The target is the DNA replication complex GINS protein PSF3 from Panagrolaimidae, or possibly one domain of it: MVDRTSIEEVDADYYNLDDIMATKSTIACNYSPESPSEVFRLIGQKPPETIPPKGFKTETPVWMASVLTSKTVFHVEAQTPKAFSEAMRDGLKAKPEVANLDSFCLHFYLLGRHVAKIVGGDHGKSIADCLLRVFMKRSGYIFRMSVDPSTKPMKFDSTEKKLFLLAQRSEIRTTEWFHRVDRRSLKRKHSSK

The starting design is a minibinder of 63 residues: SDDEDFIDNKDLKMKLYNEKILEIRKWKKKYLKKQGKSKKDIKKALKIFDEAAEKLSKFVLKL

The site is almost entirely helical. The binder's first helix lies near target Lys117 and Lys125, and its second runs along Leu132, Met136, Phe143 and Val147. Its third passes Trp177, Phe178 and Arg173 on the way back to Leu163 and Phe135. All structures and binding outcomes here come from computation, not experiment.

The first mutant carries p.Leu12Tyr in helix 2, where the leucine has no steady hold on the target. The substitution increases the binder's predicted affinity, and this becomes the running best. Tyr12 packs against target Leu132 and hydrogen-bonds to Asp129 and Arg133. A ring tipped with a hydroxyl probably suits this spot, where a hydrophobic side chain sits beside charged ones.

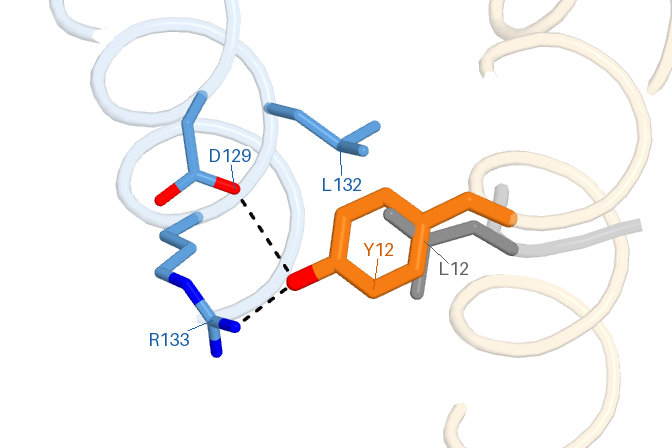
Close-up of p.Leu12Tyr with target Asp129, Leu132 and Arg133, showing the old side chain in gray, the new one in orange and the target's residues in blue. Throughout, dashed lines are the polar contacts of just the one model drawn; the text follows the consensus of the predictions, so the two can differ.

The next mutant pairs p.Ile21Tyr with p.Ile48Glu. Ile21, in helix 2, grazes target Phe143, while Ile48, in helix 3, rests on Ser170 and Arg173. With both substitutions, the complex is predicted to form less readily, and neither is kept. Tyr21 finds no steady partner. Glu48 makes a salt bridge to Arg173 and a backbone hydrogen bond to Ser170, but these may not repay the lost hydrophobic packing. Either substitution could be responsible.

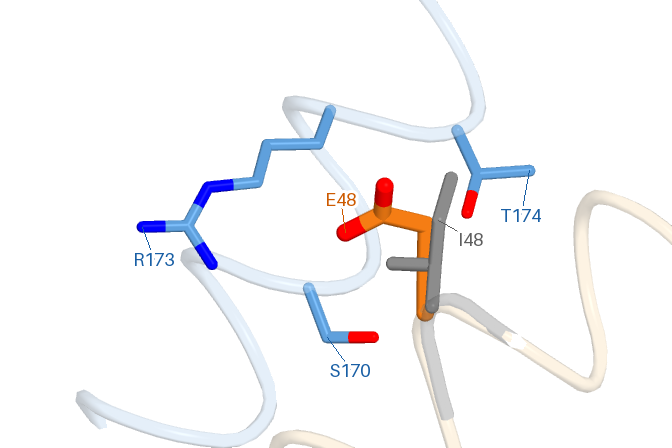
Close-up of p.Ile48Glu with target Ser170, Arg173 and Thr174.

With p.Trp27Met we turn to a helix 2 tryptophan lying against target Arg144 and Val147. Upon this substitution, the modelled complex forms far less readily, so Trp27 stays. Methionine holds neither partner, and nearby Ile24 comes away from target Gly140. The broad indole probably covers the arginine and valine in a way that a thin, flexible chain cannot.

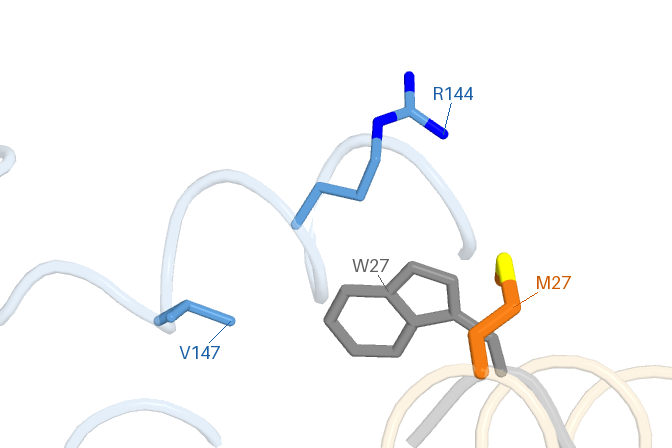
Close-up of p.Trp27Met with target Arg144 and Val147.

Near the end of helix 3, p.Val60Ala alters a residue packed against target Phe135 and Met136. If it is made, predicted binding is poorer, and the valine is retained. Alanine only brushes Leu132, Phe135 and Met136, suggesting that valine's branches are needed to fill this hydrophobic patch.

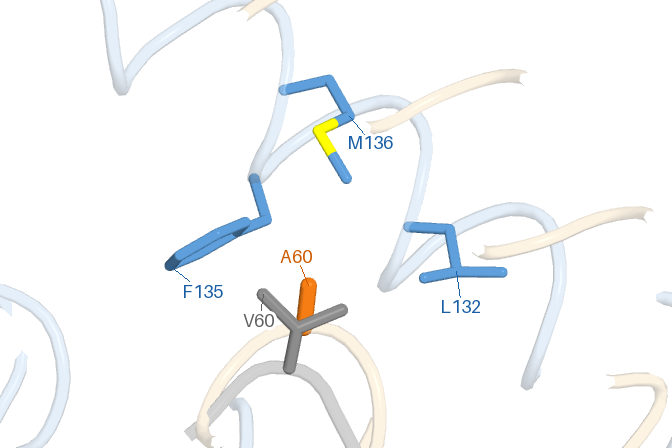
Close-up of p.Val60Ala with target Leu132, Phe135 and Met136.

Another mutant combines p.Ile21Trp and p.Asp41Glu. Ile21 is at the edge of target Phe143, and Asp41, in helix 3, hydrogen-bonds to Trp177 and lies against Phe178. Together they leave predicted affinity about the same, and the running best stands. Trp21 now packs on Phe143, while Glu41 leans on both Trp177 and Phe178 without the hydrogen bond. Both may be tolerated, or a gain may cancel a loss.

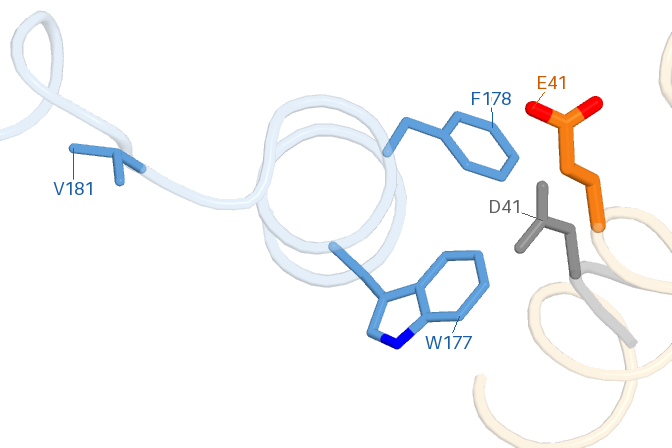
Close-up of p.Asp41Glu with target Trp177, Phe178 and Val181.

Back at position 12, p.Tyr12Glu replaces the tyrosine that meets target Asp129, Leu132 and Arg133. If the binder undergoes this substitution, its complex is expected to form less readily, so tyrosine remains. Glutamate scarcely reaches Arg133. It has no ring to lay on Leu132, and the like charge of Asp129 may discourage a closer approach.

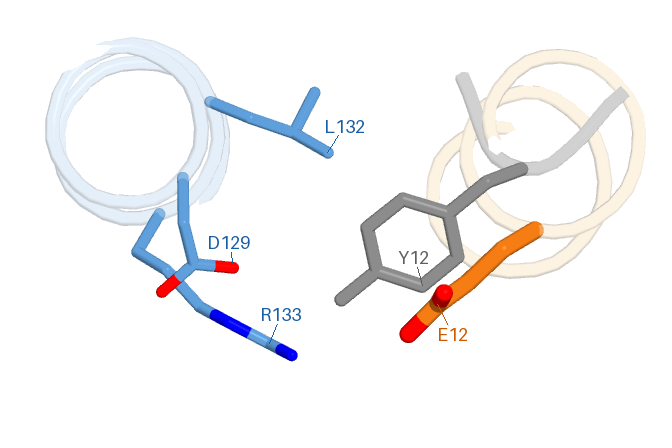
Close-up of p.Tyr12Glu with target Asp129, Leu132 and Arg133.

The substitutions p.Leu16Phe and p.Lys37Met come together. Leu16, in helix 2, sits against target Leu132 and Met136, and Lys37, in the loop after that helix, lies on Phe178. The predicted complex forms far less readily, and the pair is dropped. The binder has no reliable placement, so there are no new contacts to read. Phenylalanine might crowd the interface, or the loop might miss its positive charge.

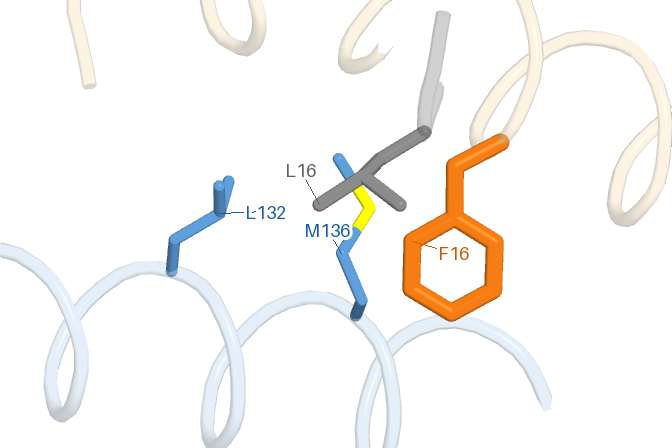
Close-up of p.Leu16Phe with target Leu132 and Met136.

Next, p.Phe6Arg accompanies p.Ile48Glu. Phe6, in helix 1, rests along target Lys125, and Ile48 against Ser170 and Arg173. If both are made, computed binding is far poorer, and neither goes forward. Again the model cannot place the binder with confidence. Arginine beside Lys125 could be repelled, but its effect cannot be separated from that of Glu48.

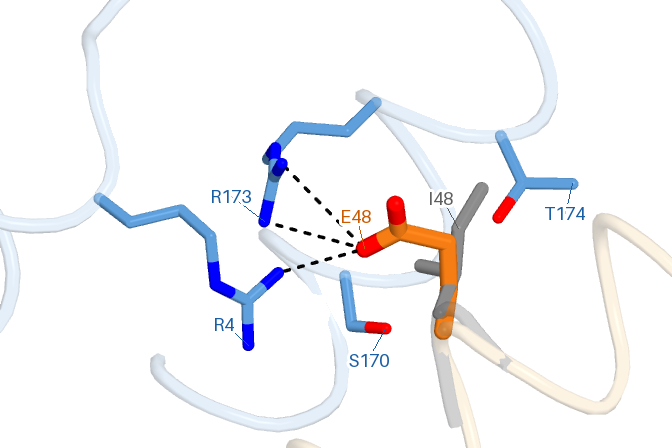
Close-up of p.Ile48Glu with target Arg4, Ser170, Arg173 and Thr174.

The mutant p.Tyr12Met revisits the ring that packs on target Leu132 and bonds to Asp129 and Arg133. This substitution decreases predicted affinity, and Tyr12 is kept. Methionine, like the original leucine, makes no lasting contact. Since leucine, methionine and glutamate all trail tyrosine, neither hydrophobicity nor polarity alone seems sufficient here.

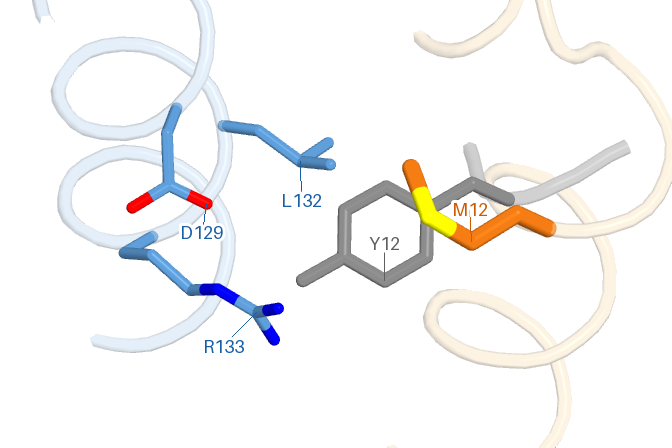
Close-up of p.Tyr12Met with target Asp129, Leu132 and Arg133.

Around the end of helix 2 come p.Tyr31Arg and p.Lys37Arg. In the running best, Tyr31 has no steady target contact and Lys37 lies on target Phe178. With the two arginines, the complex is predicted to form more readily, making this the new running best. Arg31 packs against Val147, while Arg37 keeps Phe178 and adds a salt bridge to Asp182. Arginine's reach and flat, charged tip plausibly suit an aromatic ring beside an acid, though the gain belongs to the pair.

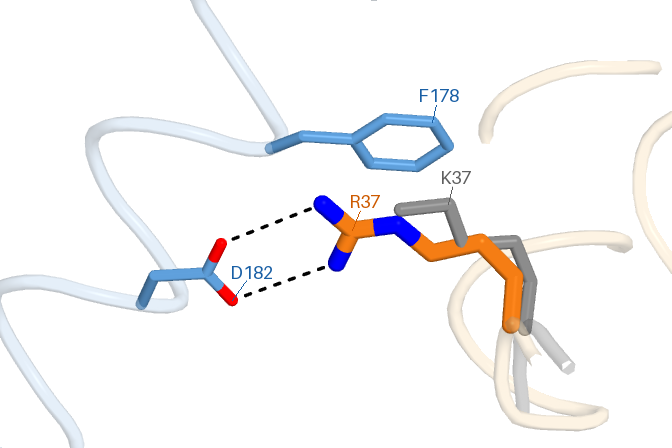
Close-up of p.Lys37Arg with target Phe178 and Asp182.

Then p.Arg31Lys exchanges the arginine resting on target Val147. The modelled complex forms about as readily, and Arg31 stays. Lysine makes the same contact, so the aliphatic stem they share is probably what serves here. Tyr12 loses its hydrogen bond to target Arg133 at no evident cost.

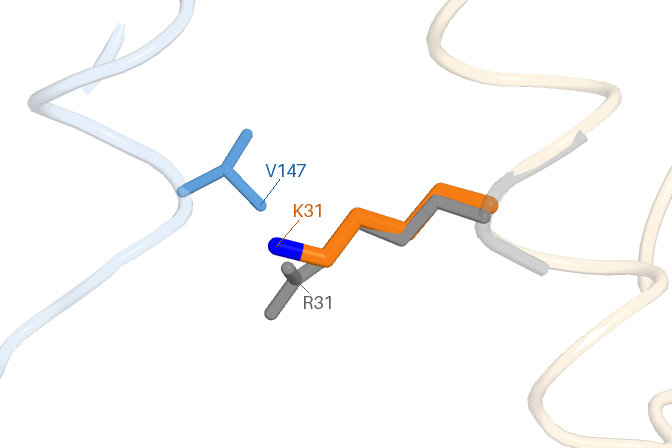
Close-up of p.Arg31Lys with target Val147.

At the tip of helix 3, p.Leu61Ile changes a residue that only skims target Arg113. If it is made, binding is likely to be comparable in the model, and the running best is unchanged. Isoleucine has no steady target contact, consistent with a peripheral position.

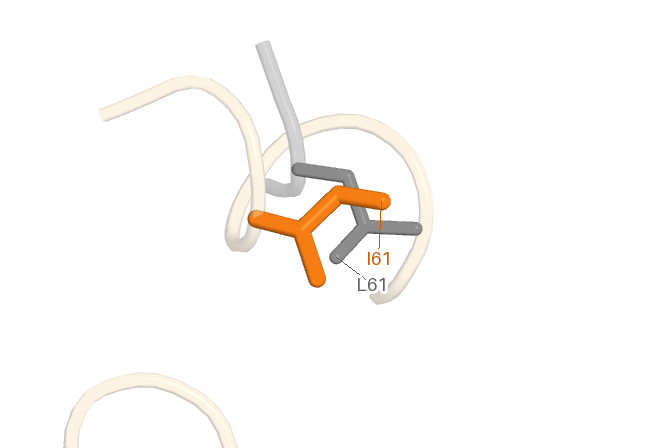
Close-up of p.Leu61Ile, with no target residue near enough to draw.

Midway along helix 3, p.Phe49Thr is paired with p.Ala52Ile. Phe49 packs against target Phe143, and Ala52 just reaches Ser170. The pair decreases predicted affinity and is set aside. Thr49 loses the target, whereas Ile52 meets Phe143, Leu166 and Ser170; farther off, Asp3 and Phe6 let go of target Lys125. The isoleucine may fail to replace the aromatic contact, or its bulk may shift the binder.

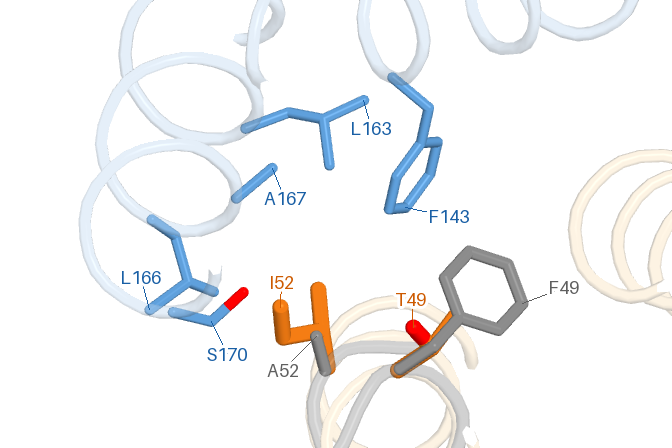
Close-up of p.Phe49Thr and p.Ala52Ile with target Phe143, Leu163, Leu166, Ala167 and Ser170.

In helix 2, p.Lys20Leu replaces a lysine lying against target Met136. The complex is expected to form just as readily, and Lys20 remains. Leucine packs on the same methionine, suggesting that the contact needs hydrocarbon more than charge.

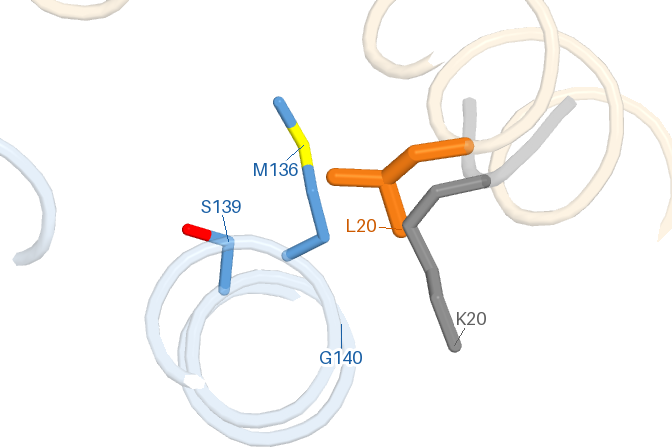
Close-up of p.Lys20Leu with target Met136, Ser139 and Gly140.

One turn along, p.Ile24Ala concerns the residue seated on target Gly140 and Phe143. Upon this substitution, the predicted complex forms far less readily, so isoleucine is retained. Alanine still touches Phe143 but not Gly140, and the binder also loses the Tyr17 contact with Met136 and the Arg31 contact with Val147. Glycine leaves a hollow on the target helix, and filling it probably steadies much of helix 2.

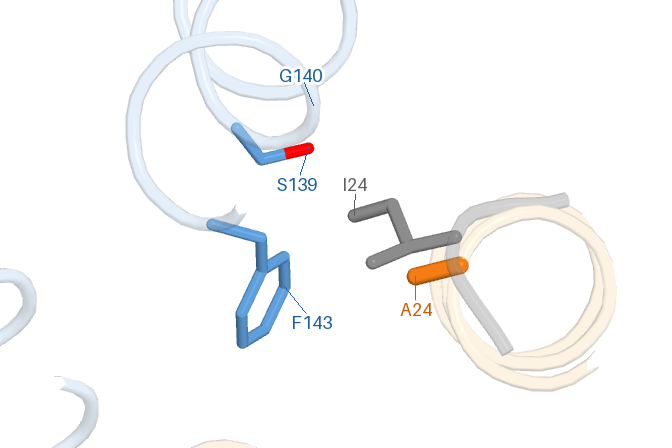
Close-up of p.Ile24Ala with target Ser139, Gly140 and Phe143.

In helix 3, p.Leu56Gly removes a side chain packed against target Phe143 and Leu163. If it is made, predicted binding is better, and this becomes the running best. Gly56 hardly touches Leu163 and Leu166, but the binder's Lys55 now packs on Leu166, Phe59 reaches Thr159, and Ile48 gains a backbone hydrogen bond to Ser170. Hydrogen bonds from Tyr12 to Arg133 and from Lys62 to Arg113 are lost. Losing bulk may let the helix settle closer, although glycine usually destabilizes helices and the contacts do not fully explain the gain.

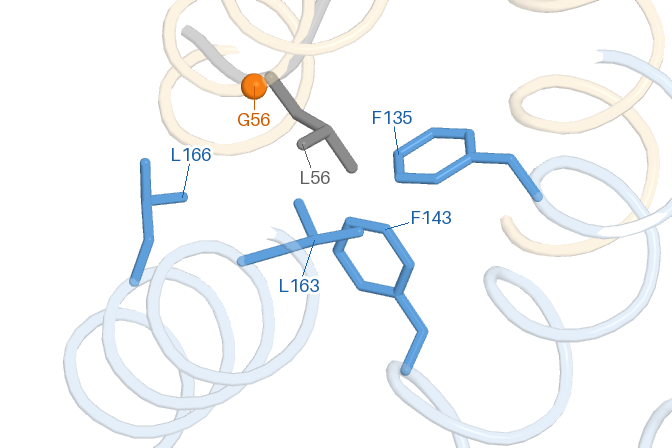
Close-up of p.Leu56Gly with target Phe135, Phe143, Leu163 and Leu166.

In helix 1, p.Asp8Gln neutralizes an aspartate that forms salt bridges with target Arg113 and Lys117. It leaves predicted affinity essentially unaltered and is not carried forward. Glutamine makes no steady contact, Ile7 leaves target Ala116 and Lys117, and Asp3 loses its salt bridge to Lys125. These contacts apparently contribute little, perhaps because water competes for the charges.

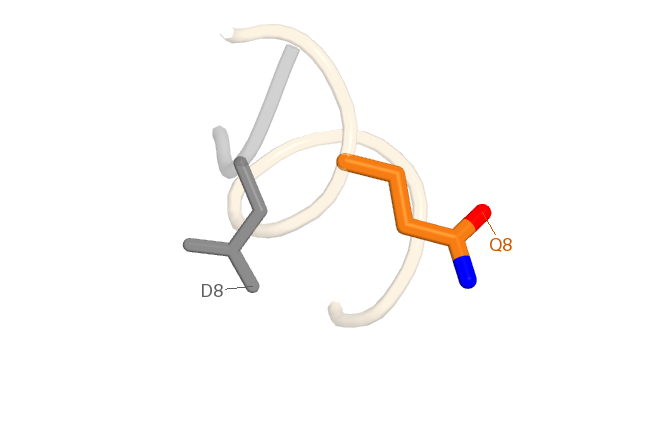
Close-up of p.Asp8Gln with the old binder laid onto the new pose and no target residue near enough to draw.

The best design overall carries p.Leu12Tyr, p.Tyr31Arg, p.Lys37Arg and p.Leu56Gly. It is predicted to bind far better than the start, with a confidently modelled interface: SDDEDFIDNKDYKMKLYNEKILEIRKWKKKRLKKQGRSKKDIKKALKIFDEAAEKGSKFVLKL

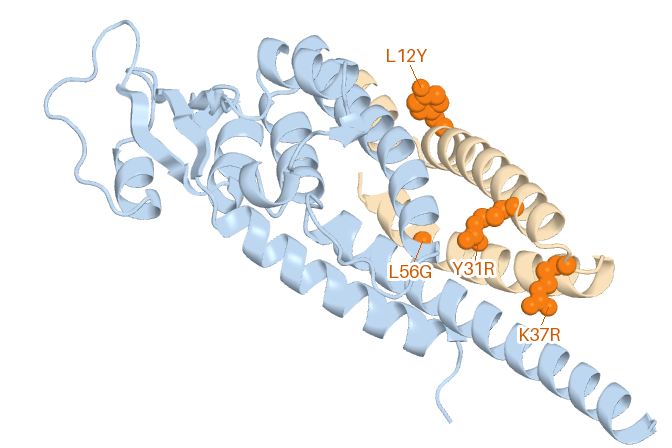
The whole final complex, with the target in pale blue, the binder in pale orange and the side chains that differ from the start as orange spheres.

For this target, the predictions favor a binder that fills the largely hydrophobic stripe from Leu132 to Val147. The clearest needs are a branched hydrophobic side chain at binder position 24, over target Gly140 and Phe143, and a broad aromatic at 27, over Arg144 and Val147. Valine suits position 60, against Phe135 and Met136. Tyrosine is preferred at 12, where its packing on Leu132 persists in the final model though its hydrogen bonds do not. Glycine is favored over leucine at 56, and arginines at 31 and 37 help as a pair, with Arg37 reaching target Phe178 and Asp182.

The models allow some freedom at binder positions 8, 20 and 61, and accept lysine at 31. They argue against shrinking 24, 27 or 60, and against glutamate or aliphatic replacements at 12. Phe6, Leu16, Ile48, Phe49 and Ala52 are prudent to keep, though each was changed only alongside another residue. A new salt bridge is no assurance of better predicted binding here, and well-fitted packing appears to matter more.